Edits to an antibody Fv against a cupin barrel

The surface covered by this antibody Fv was a patch of strands and adjoining loops on a Cupin 2 conserved barrel domain protein from Opitutaceae. Every structure and every verdict on binding here was predicted by computation, and none was measured.

Target sequence: MSQNTLIAADAAATLDLAEAGAPAPASIVSRALLLTPEARVTLFHFAAGQELTSHTNRRRAVIQILSGNCDFFFNDAWHRLGAGTFLHLPPNHPHAVRAPEPFSMLLTLCSEPAATLSQP

Starting design: VH: EVQLVQSGAEVKKPGESLKISCKGSGYSFDYEYVGWVRQMPGEGLEWLGIILQIFDEIKYSPSFQGQVTISVDKSINTAYLHWSSLKASDTAMYFCARAFGFLSFSGKRESKVDPWGQGTLVTVSS VL: EIQMTQSPSTLSASVGDRVTITCRASQSVNDWFAWYQQKPGKAPKLLIYKAKNLGSGVPSRFSASGSGTEFTLTISGLQPDDFATYYCQQQYYEPYAFGQGTKVEIK

Predicted starting complex, target first:
Amino acid sequence: MSQNTLIAADAAATLDLAEAGAPAPASIVSRALLLTPEARVTLFHFAAGQELTSHTNRRRAVIQILSGNCDFFFNDAWHRLGAGTFLHLPPNHPHAVRAPEPFSMLLTLCSEPAATLSQP
Amino acid sequence: EVQLVQSGAEVKKPGESLKISCKGSGYSFDYEYVGWVRQMPGEGLEWLGIILQIFDEIKYSPSFQGQVTISVDKSINTAYLHWSSLKASDTAMYFCARAFGFLSFSGKRESKVDPWGQGTLVTVSS
Amino acid sequence: EIQMTQSPSTLSASVGDRVTITCRASQSVNDWFAWYQQKPGKAPKLLIYKAKNLGSGVPSRFSASGSGTEFTLTISGLQPDDFATYYCQQQYYEPYAFGQGTKVEIK
């Protein structure tokens, strides 16, 4: 099922991230910005007190903290991350996220190159 | 109030298809994890898989990969477990659960509930 | 995958007893760990989250400890309502495996 994204996959376009979505109380709000075979870009707004439990992702992840502060769990420890932080997670690396205060982040998930995926 | 309500018990024959449901209320599956757990008669709990809706990913336990299909219809806030061809060994109780209880740690403990559906008994016999 | 080994499989005890159930993970799960209680025909009920914290409405006679690979659930002063099956679960990463269960029975 295709997602409704804010930027079309075949268009060169800009988007003001401050205007791309709004937080909601007691929730995690996600908004798909871009979906291509190679990459998924999603904007997240976490209300204070929200948490994503420990998990892995089959795709390589790049996380950019846009506003506020979060706690991010990786390498068996919690790390406090503030706006401007860039975080890279290789495929299948366990991680978790919690919001001691409201924060936003941009998540980019990268698919493996087609040549790599064609090898069993 | 967060609730997971599952579809009713099913009695089926081998080879038939089946789709059982788990409807969420009091929250949205758009940003909650939903998992499925099997319990065969007289046996323990087995984790089947999870929908990571905010990542558009579905992860299965390796022993169940290809045996069932997990899906979500976000428009009606409902998760599904689907068999295209049932076997007698699929006879079990099936639970959906909000994965792990998303807990507030900022000084509040009011959301330390990990809600489970009531269970759906699936009986497959000739 | 992370393997979960729970012991004992069955435990006979009397009201008032102190019982201990242990669970071992094949690799570290830090404190991403939970305990559940299940009675026949019912959904599991969360007892312990994040290795040591009581779930909502869980009596204080339940306690738990552990981190990494070794985890313990203790019931101090066993009550009639506590005769049930108990499961541990790691919540570090998928598959989020359960232990095989410990049935606590009346002696």

Numbering runs sequentially along each chain, without an antibody numbering scheme. At the start, heavy-chain CDR-H2 lay against the target's Phe44, Leu52, His55 and Leu107 and formed a salt bridge with its Arg40. The light chain covered target Phe73, Trp78 and Pro94, and both chains hydrogen-bonded to the target loop from Thr53 to Asn57.

1. The first mutant, heavy-chain Tyr31His/Leu103Phe with light-chain Glu94Ile, was strongly disfavored against the starting design. Heavy-chain Tyr31 had rested on target Ile28, while Leu103 of the same chain only grazed target Glu51. Light-chain Glu94 had hydrogen-bonded to target Thr56, which an isoleucine side chain cannot do. No reliable pose emerged, so the damage could not be assigned to one edit.

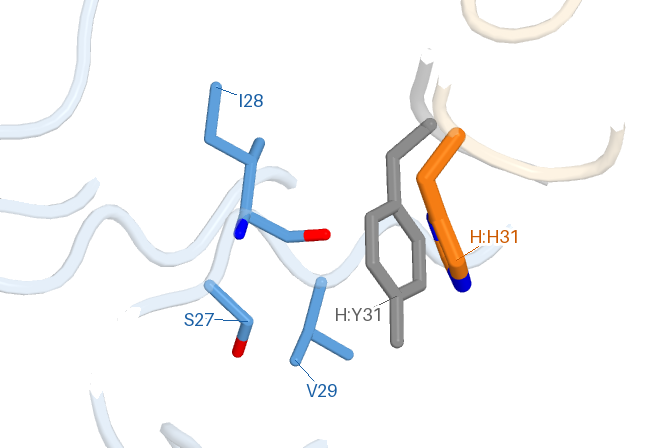
Heavy-chain Tyr31His near target Ser27, Ile28 and Val29, with the old side chain in gray, the new one in orange and the target's residues in blue. In every panel, a dashed line is a polar contact in that particular model; the text counts only contacts that most of the models share.

2. Heavy-chain Phe55Trp/Leu103Lys with light-chain Tyr92Arg was predicted to be very harmful. Heavy-chain Phe55 had packed against target His55 and Leu107, and light-chain Tyr92 against target Phe73 and Pro94. A bulkier ring at the first site or a charge at the second may have fitted poorly, but the complex was too uncertain to tell.

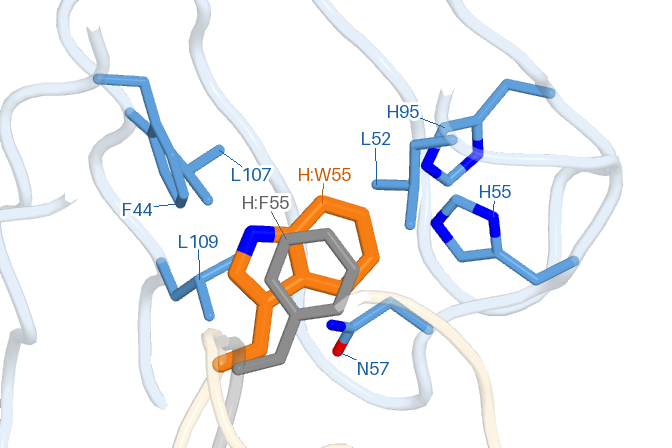
Heavy-chain Phe55Trp among target Phe44, Leu52, His55, Leu107 and Leu109.

3. The calculation disfavored heavy-chain Ile54Leu with light-chain Ser28Ile. The serine had hardly reached target Asp76, whereas the isoleucine it was paired with in this test, heavy-chain Ile54, had sat on target Phe44 and Leu52. Leucine is similarly hydrophobic but branches farther from the backbone, so shape may have mattered, although there was no dependable pose to check.

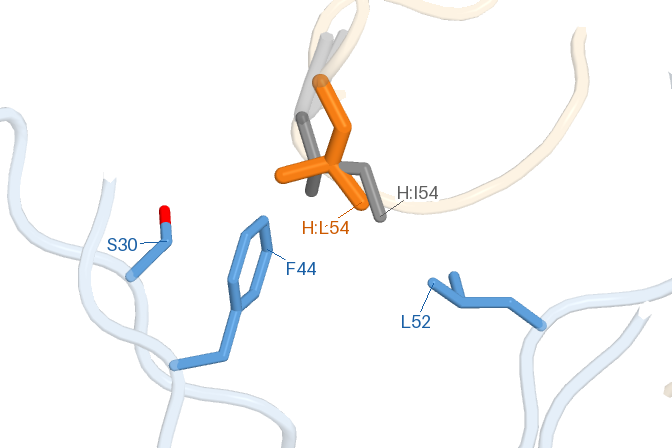
Heavy-chain Ile54Leu beside target Ser30, Phe44 and Leu52.

4. Heavy-chain Glu57Asn with light-chain Trp32Tyr/Tyr92Phe was predicted to be harmful. Heavy-chain Glu57 had leaned on target Asn57. In the light chain, Trp32 had spanned target Thr53, Ser54, Phe73, Trp78 and Ala96, with Tyr92 sharing the Phe73 contact. Both sites stayed aromatic, yet the mutant could not be placed with confidence, and the cause remained open.

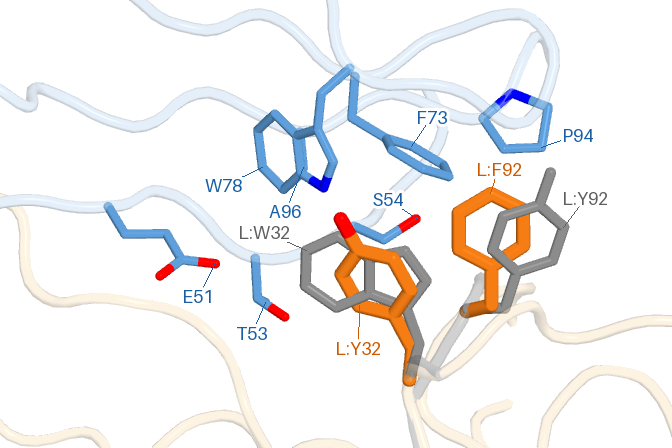
Light-chain Trp32Tyr/Tyr92Phe, laid onto the earlier design's pose, near target Ser54, Phe73, Trp78 and Pro94.

5. Heavy-chain Asp30Ser/Asp56Glu with light-chain Tyr96Leu was heavily disfavored. In the heavy chain, Asp30 had made no lasting contact, but Asp56 had supplied the salt bridge to target Arg40, and glutamate holds that charge farther out. Leucine also cannot replace the hydrogen bond from light-chain Tyr96 to the backbone of target Ser54. Either change might have been costly; the unresolved pose did not distinguish them.

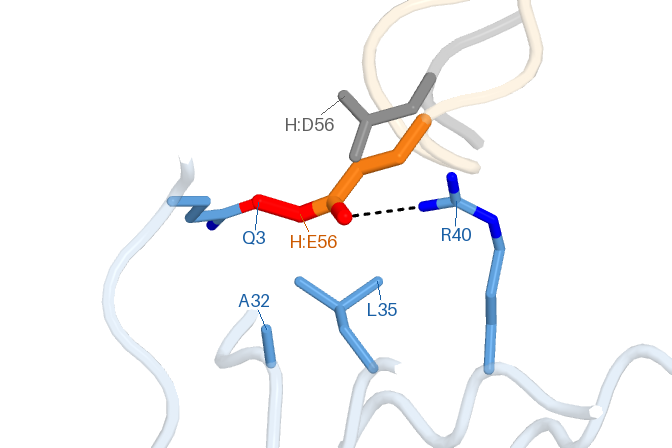
Heavy-chain Asp56Glu with target Ala32, Leu35 and Arg40.

6. For heavy-chain Tyr31Phe/Phe55Leu, the predicted harm was large. The first edit removed only a hydroxyl from the ring on target Ile28, while the second removed the ring that had met target His55 and Leu107. No trustworthy pose was found. Having now seen both larger and smaller replacements fare badly, one could suspect that heavy-chain position 55 suited phenylalanine, though neither was tested alone.

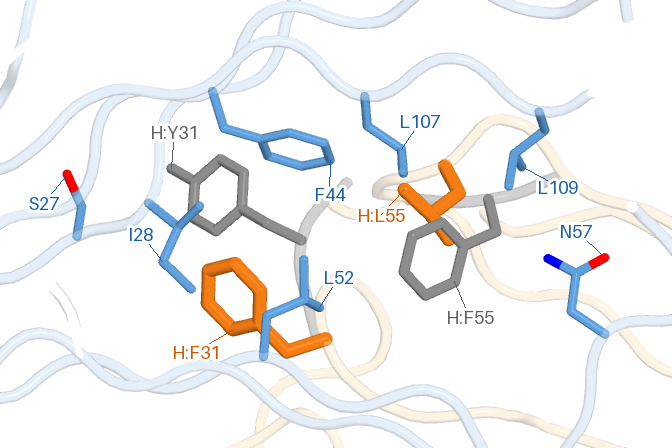
Heavy-chain Phe55Leu/Tyr31Phe with target Ile28, Phe44, Leu52, Leu107 and Leu109.

7. Heavy-chain Ile54Pro/Leu103Val with light-chain Tyr96Glu was strongly disfavored by the calculation, and no convincing pose formed. Proline could have bent CDR-H2 where it had packed on target Phe44 and Leu52. The glutamate put a shorter, charged side chain where tyrosine had bonded to the backbone of target Ser54, a second possible penalty.

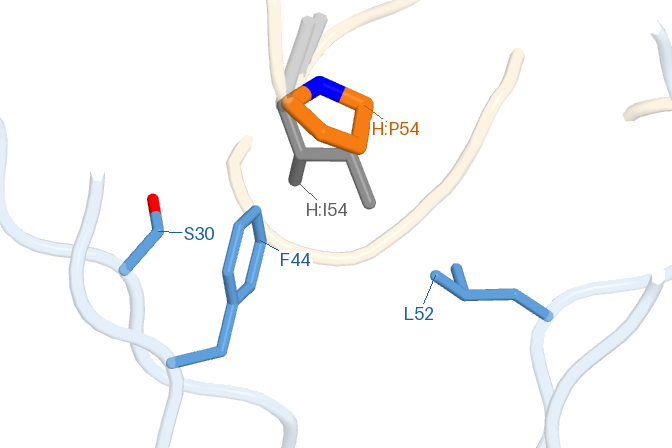
Heavy-chain Ile54Pro, laid onto the earlier design's pose, near target Ser30, Phe44 and Leu52.

8. Heavy-chain Tyr33Phe with light-chain Tyr93Gln/Glu94Ser was predicted to be harmless, about level with the starting design, which remained the running best. The heavy-chain ring moved its contact from target Thr53 to His55. Light-chain Gln93 kept target Pro94 but left Thr56, and light-chain Ser94 lost the glutamate's contacts. Gains elsewhere may have compensated: heavy-chain Asp56 packed against target Arg40, and heavy-chain Ser104 hydrogen-bonded to the backbone of target Gly49.

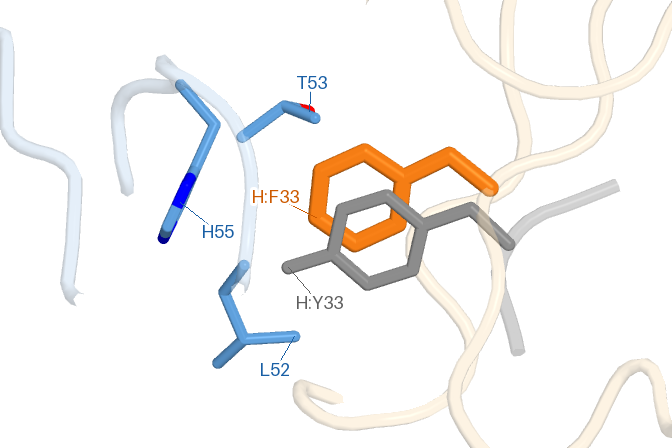
Heavy-chain Tyr33Phe beside target Leu52, Thr53 and His55.

9. Heavy-chain Tyr33Asn with light-chain Tyr96Arg was predicted to be severely harmful. The two tyrosines had met adjacent target residues, Thr53 and Ser54 respectively. Removing both rings may have left that loop poorly supported, but the mutant's placement was too doubtful to show this.

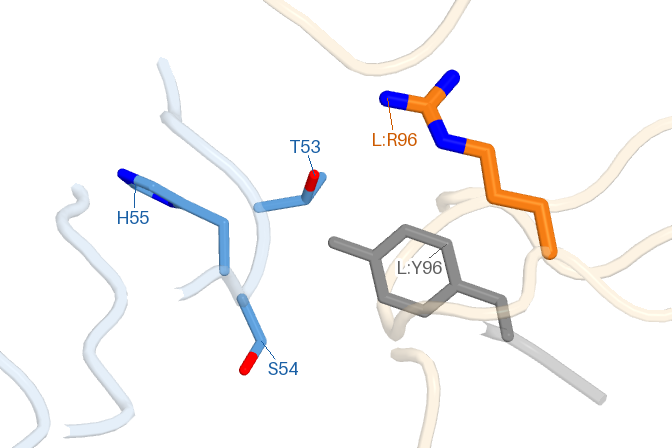
Light-chain Tyr96Arg next to target Thr53, Ser54 and His55.

10. Heavy-chain Leu103His with light-chain Trp32Phe/Tyr92Phe was favored by the calculation and became the running best. Light-chain Phe32 gave up target Thr53 but kept Ser54, Phe73, Trp78 and Ala96. Light-chain Phe92 retained its contacts and added packing on target Ser54. Heavy-chain His103 merely brushed the target, while heavy-chain Ile58 and Phe105 gained backbone hydrogen bonds to target Arg58 and Gly49, respectively. Light-chain Lys50 came near the like charge of target Arg98. Mutant 4 had also carried light-chain Tyr92Phe, so that edit did not ensure a gain; plain phenyl rings at both light-chain sites may have suited this largely hydrophobic patch.

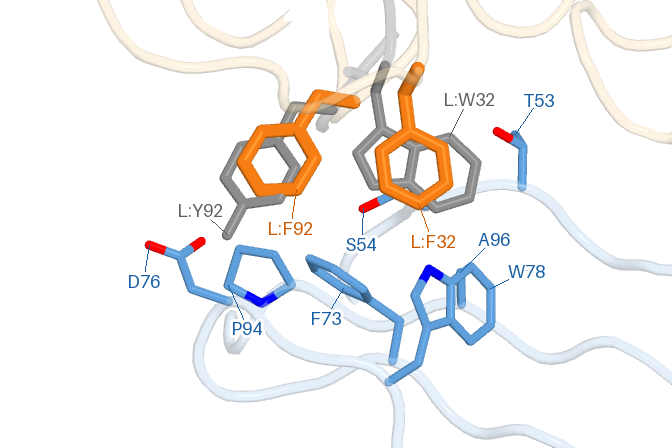
Light-chain Trp32Phe/Tyr92Phe against target Ser54, Phe73, Trp78, Pro94 and Ala96.

11. Heavy-chain Tyr31Ile/Gly101Tyr with light-chain Asn30Tyr was predicted to be helpful, and this mutant took over as the running best. Light-chain Asn30 had by then packed only on target Phe73; tyrosine kept that contact and both packed on and hydrogen-bonded to target Asp76. A ring with a polar tip plausibly suited this mixed edge. In the heavy chain, Ile31 had no stable contact and Tyr101 scarcely met the target, while Asp56 gained a salt bridge to target Arg59 and Phe105 lost its bond to target Gly49.

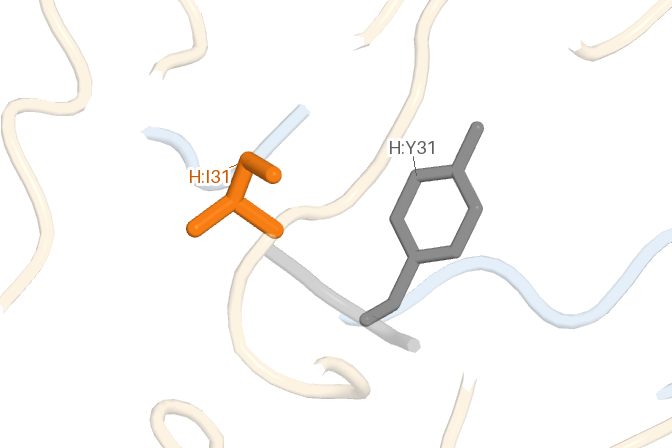
Heavy-chain Tyr31Ile, with the old binder laid onto the new pose and no target residue close enough to draw.

12. Heavy-chain Phe105Ala with light-chain Tyr30Gly/Tyr96Arg was disfavored relative to the running best. The alanine abandoned target Arg98, Ala99 and Pro100 and only skimmed Ala48, and the glycine lost target Phe73 and Asp76. Light-chain Arg96 still bonded to the backbone of target Ser54, so lost packing seemed a likelier cause. The salt bridge to target Arg59 and the bond from light-chain Glu94 to the target Thr56 backbone also disappeared, as did the like-charge approach to target Arg98.

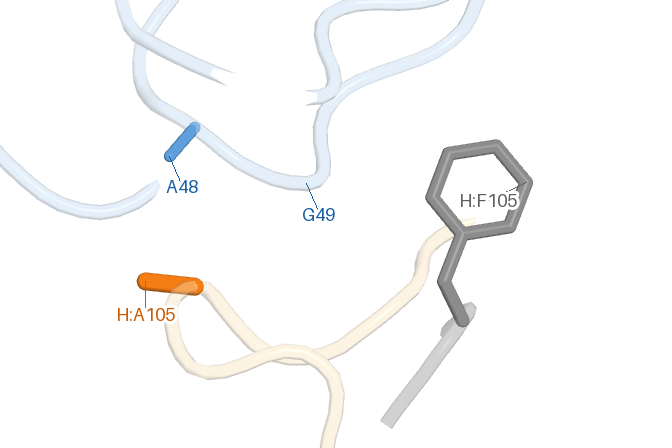
Heavy-chain Phe105Ala, with the old binder laid onto the new pose, near target Ala48 and Gly49.

13. The calculation favored heavy-chain Tyr33Phe/Tyr101Gly, which became the running best. Heavy-chain Tyr33 had been making only glancing contact with target Leu52, and phenylalanine packed against it, perhaps because a ring without a hydroxyl settled more easily on leucine. Restoring heavy-chain Gly101 sacrificed little contact. Since mutant 8 had carried the same phenylalanine without a net gain, any benefit probably depended on the accompanying residues.

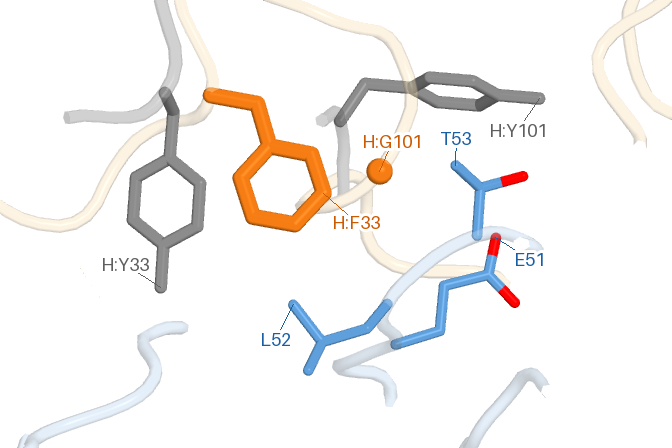
Heavy-chain Tyr33Phe/Tyr101Gly near target Glu51, Leu52 and Thr53.

14. Heavy-chain Phe105Tyr with light-chain Glu94Ser/Tyr96Arg was predicted to be harmful. The new tyrosine hydrogen-bonded to target Asp71 and kept Arg98 and Pro100, but lost Gly49 and Ala99. Light-chain Ser94 gave up target His55 and Thr56, a loss that mutant 8 had tolerated, and light-chain Arg96 again held the target Ser54 backbone. The added hydrogen bond apparently did not repay the combined changes.

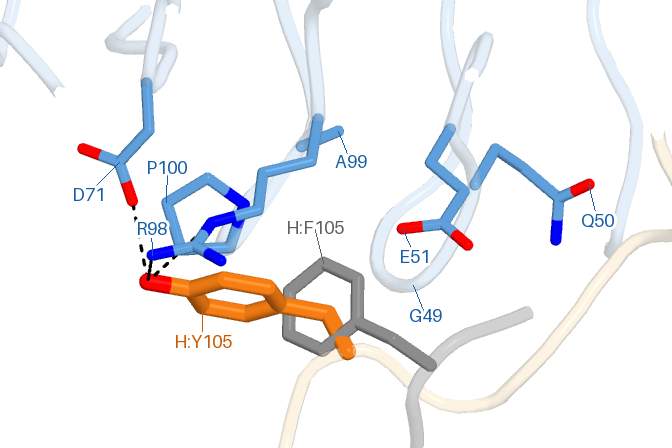
Heavy-chain Phe105Tyr among target Gly49, Asp71, Arg98, Ala99 and Pro100.

15. Heavy-chain Glu57Arg/Ser104Leu with light-chain Tyr93Asp was disfavored. Heavy-chain Glu57 had packed on target Asn57 and Arg58 and bonded to the latter's backbone. Arginine bonded to the target Thr56 backbone instead, possibly repelled by target Arg58 and Arg59. Light-chain Asp93 lost target Thr56, and heavy-chain Leu104 stayed peripheral. The pose shifted: the heavy chain gained packing on target Pro25, Ser27 and Thr42, but its Ile31, Phe55 and Lys59 lost their contacts with target Ile28, His55 and the Thr56 backbone, respectively.

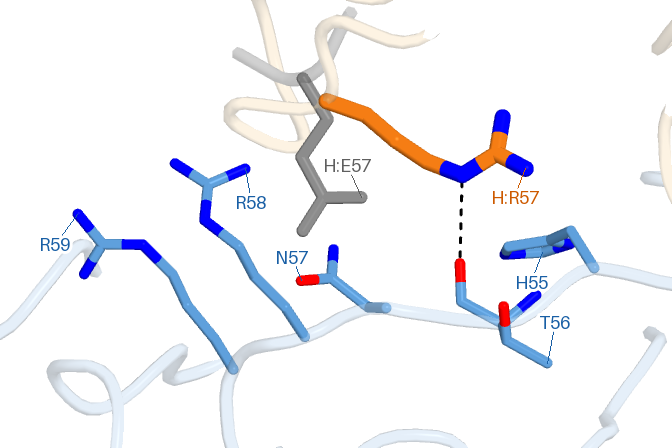
Heavy-chain Glu57Arg beside the target loop from His55 to Arg59.

The best design overall was mutant 13, which carried heavy-chain Tyr31Ile/Tyr33Phe/Leu103His and light-chain Asn30Tyr/Trp32Phe/Tyr92Phe. The calculation favored it over the start by a wide margin and gave it a confident interface.

Final design: VH: EVQLVQSGAEVKKPGESLKISCKGSGYSFDIEFVGWVRQMPGEGLEWLGIILQIFDEIKYSPSFQGQVTISVDKSINTAYLHWSSLKASDTAMYFCARAFGFHSFSGKRESKVDPWGQGTLVTVSS VL: EIQMTQSPSTLSASVGDRVTITCRASQSVYDFFAWYQQKPGKAPKLLIYKAKNLGSGVPSRFSASGSGTEFTLTISGLQPDDFATYYCQQQFYEPYAFGQGTKVEIK

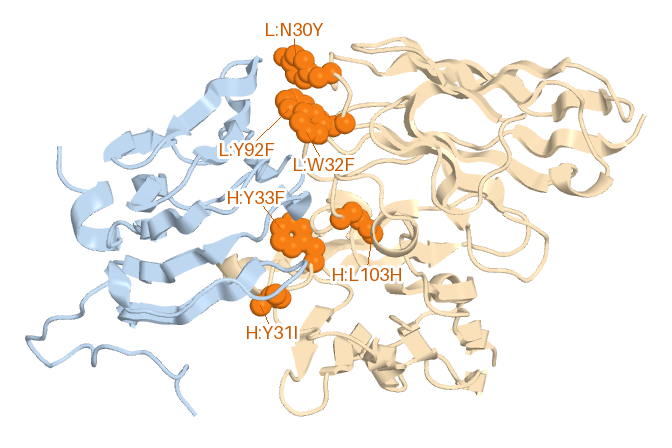
The whole final complex, with the target in pale blue, the binder in pale orange and the side chains that differ from the start as orange spheres.

On this target, the predictions favored hydrophobic packing around a hydrogen-bonded loop. In the heavy chain, that meant Ile31 and Phe102 on target Ile28, Phe33 on target Leu52, Ile54 on target Phe44, Phe55 on target His55, Leu107 and Leu109, Phe100 on target Thr53, and Phe105 on target Arg98 to Pro100. In the light chain, Phe32 and Phe92 covered the patch around target Phe73, with Tyr30 reaching target Asp76.

The favored polar partners were heavy-chain Asp56 and Glu57 near target Arg40 and Arg58, light-chain Lys50 at target Glu51, heavy-chain Lys59 and light-chain Glu94 at target Thr56, and light-chain Tyr96 at the target Ser54 backbone. The predictions argued against reshaping heavy-chain positions 54 to 57, especially with a positive charge at 57, and against stripping the rings from heavy-chain 105 or light-chain 30 and 96. Because edits always came in groups, these preferences remained inferences.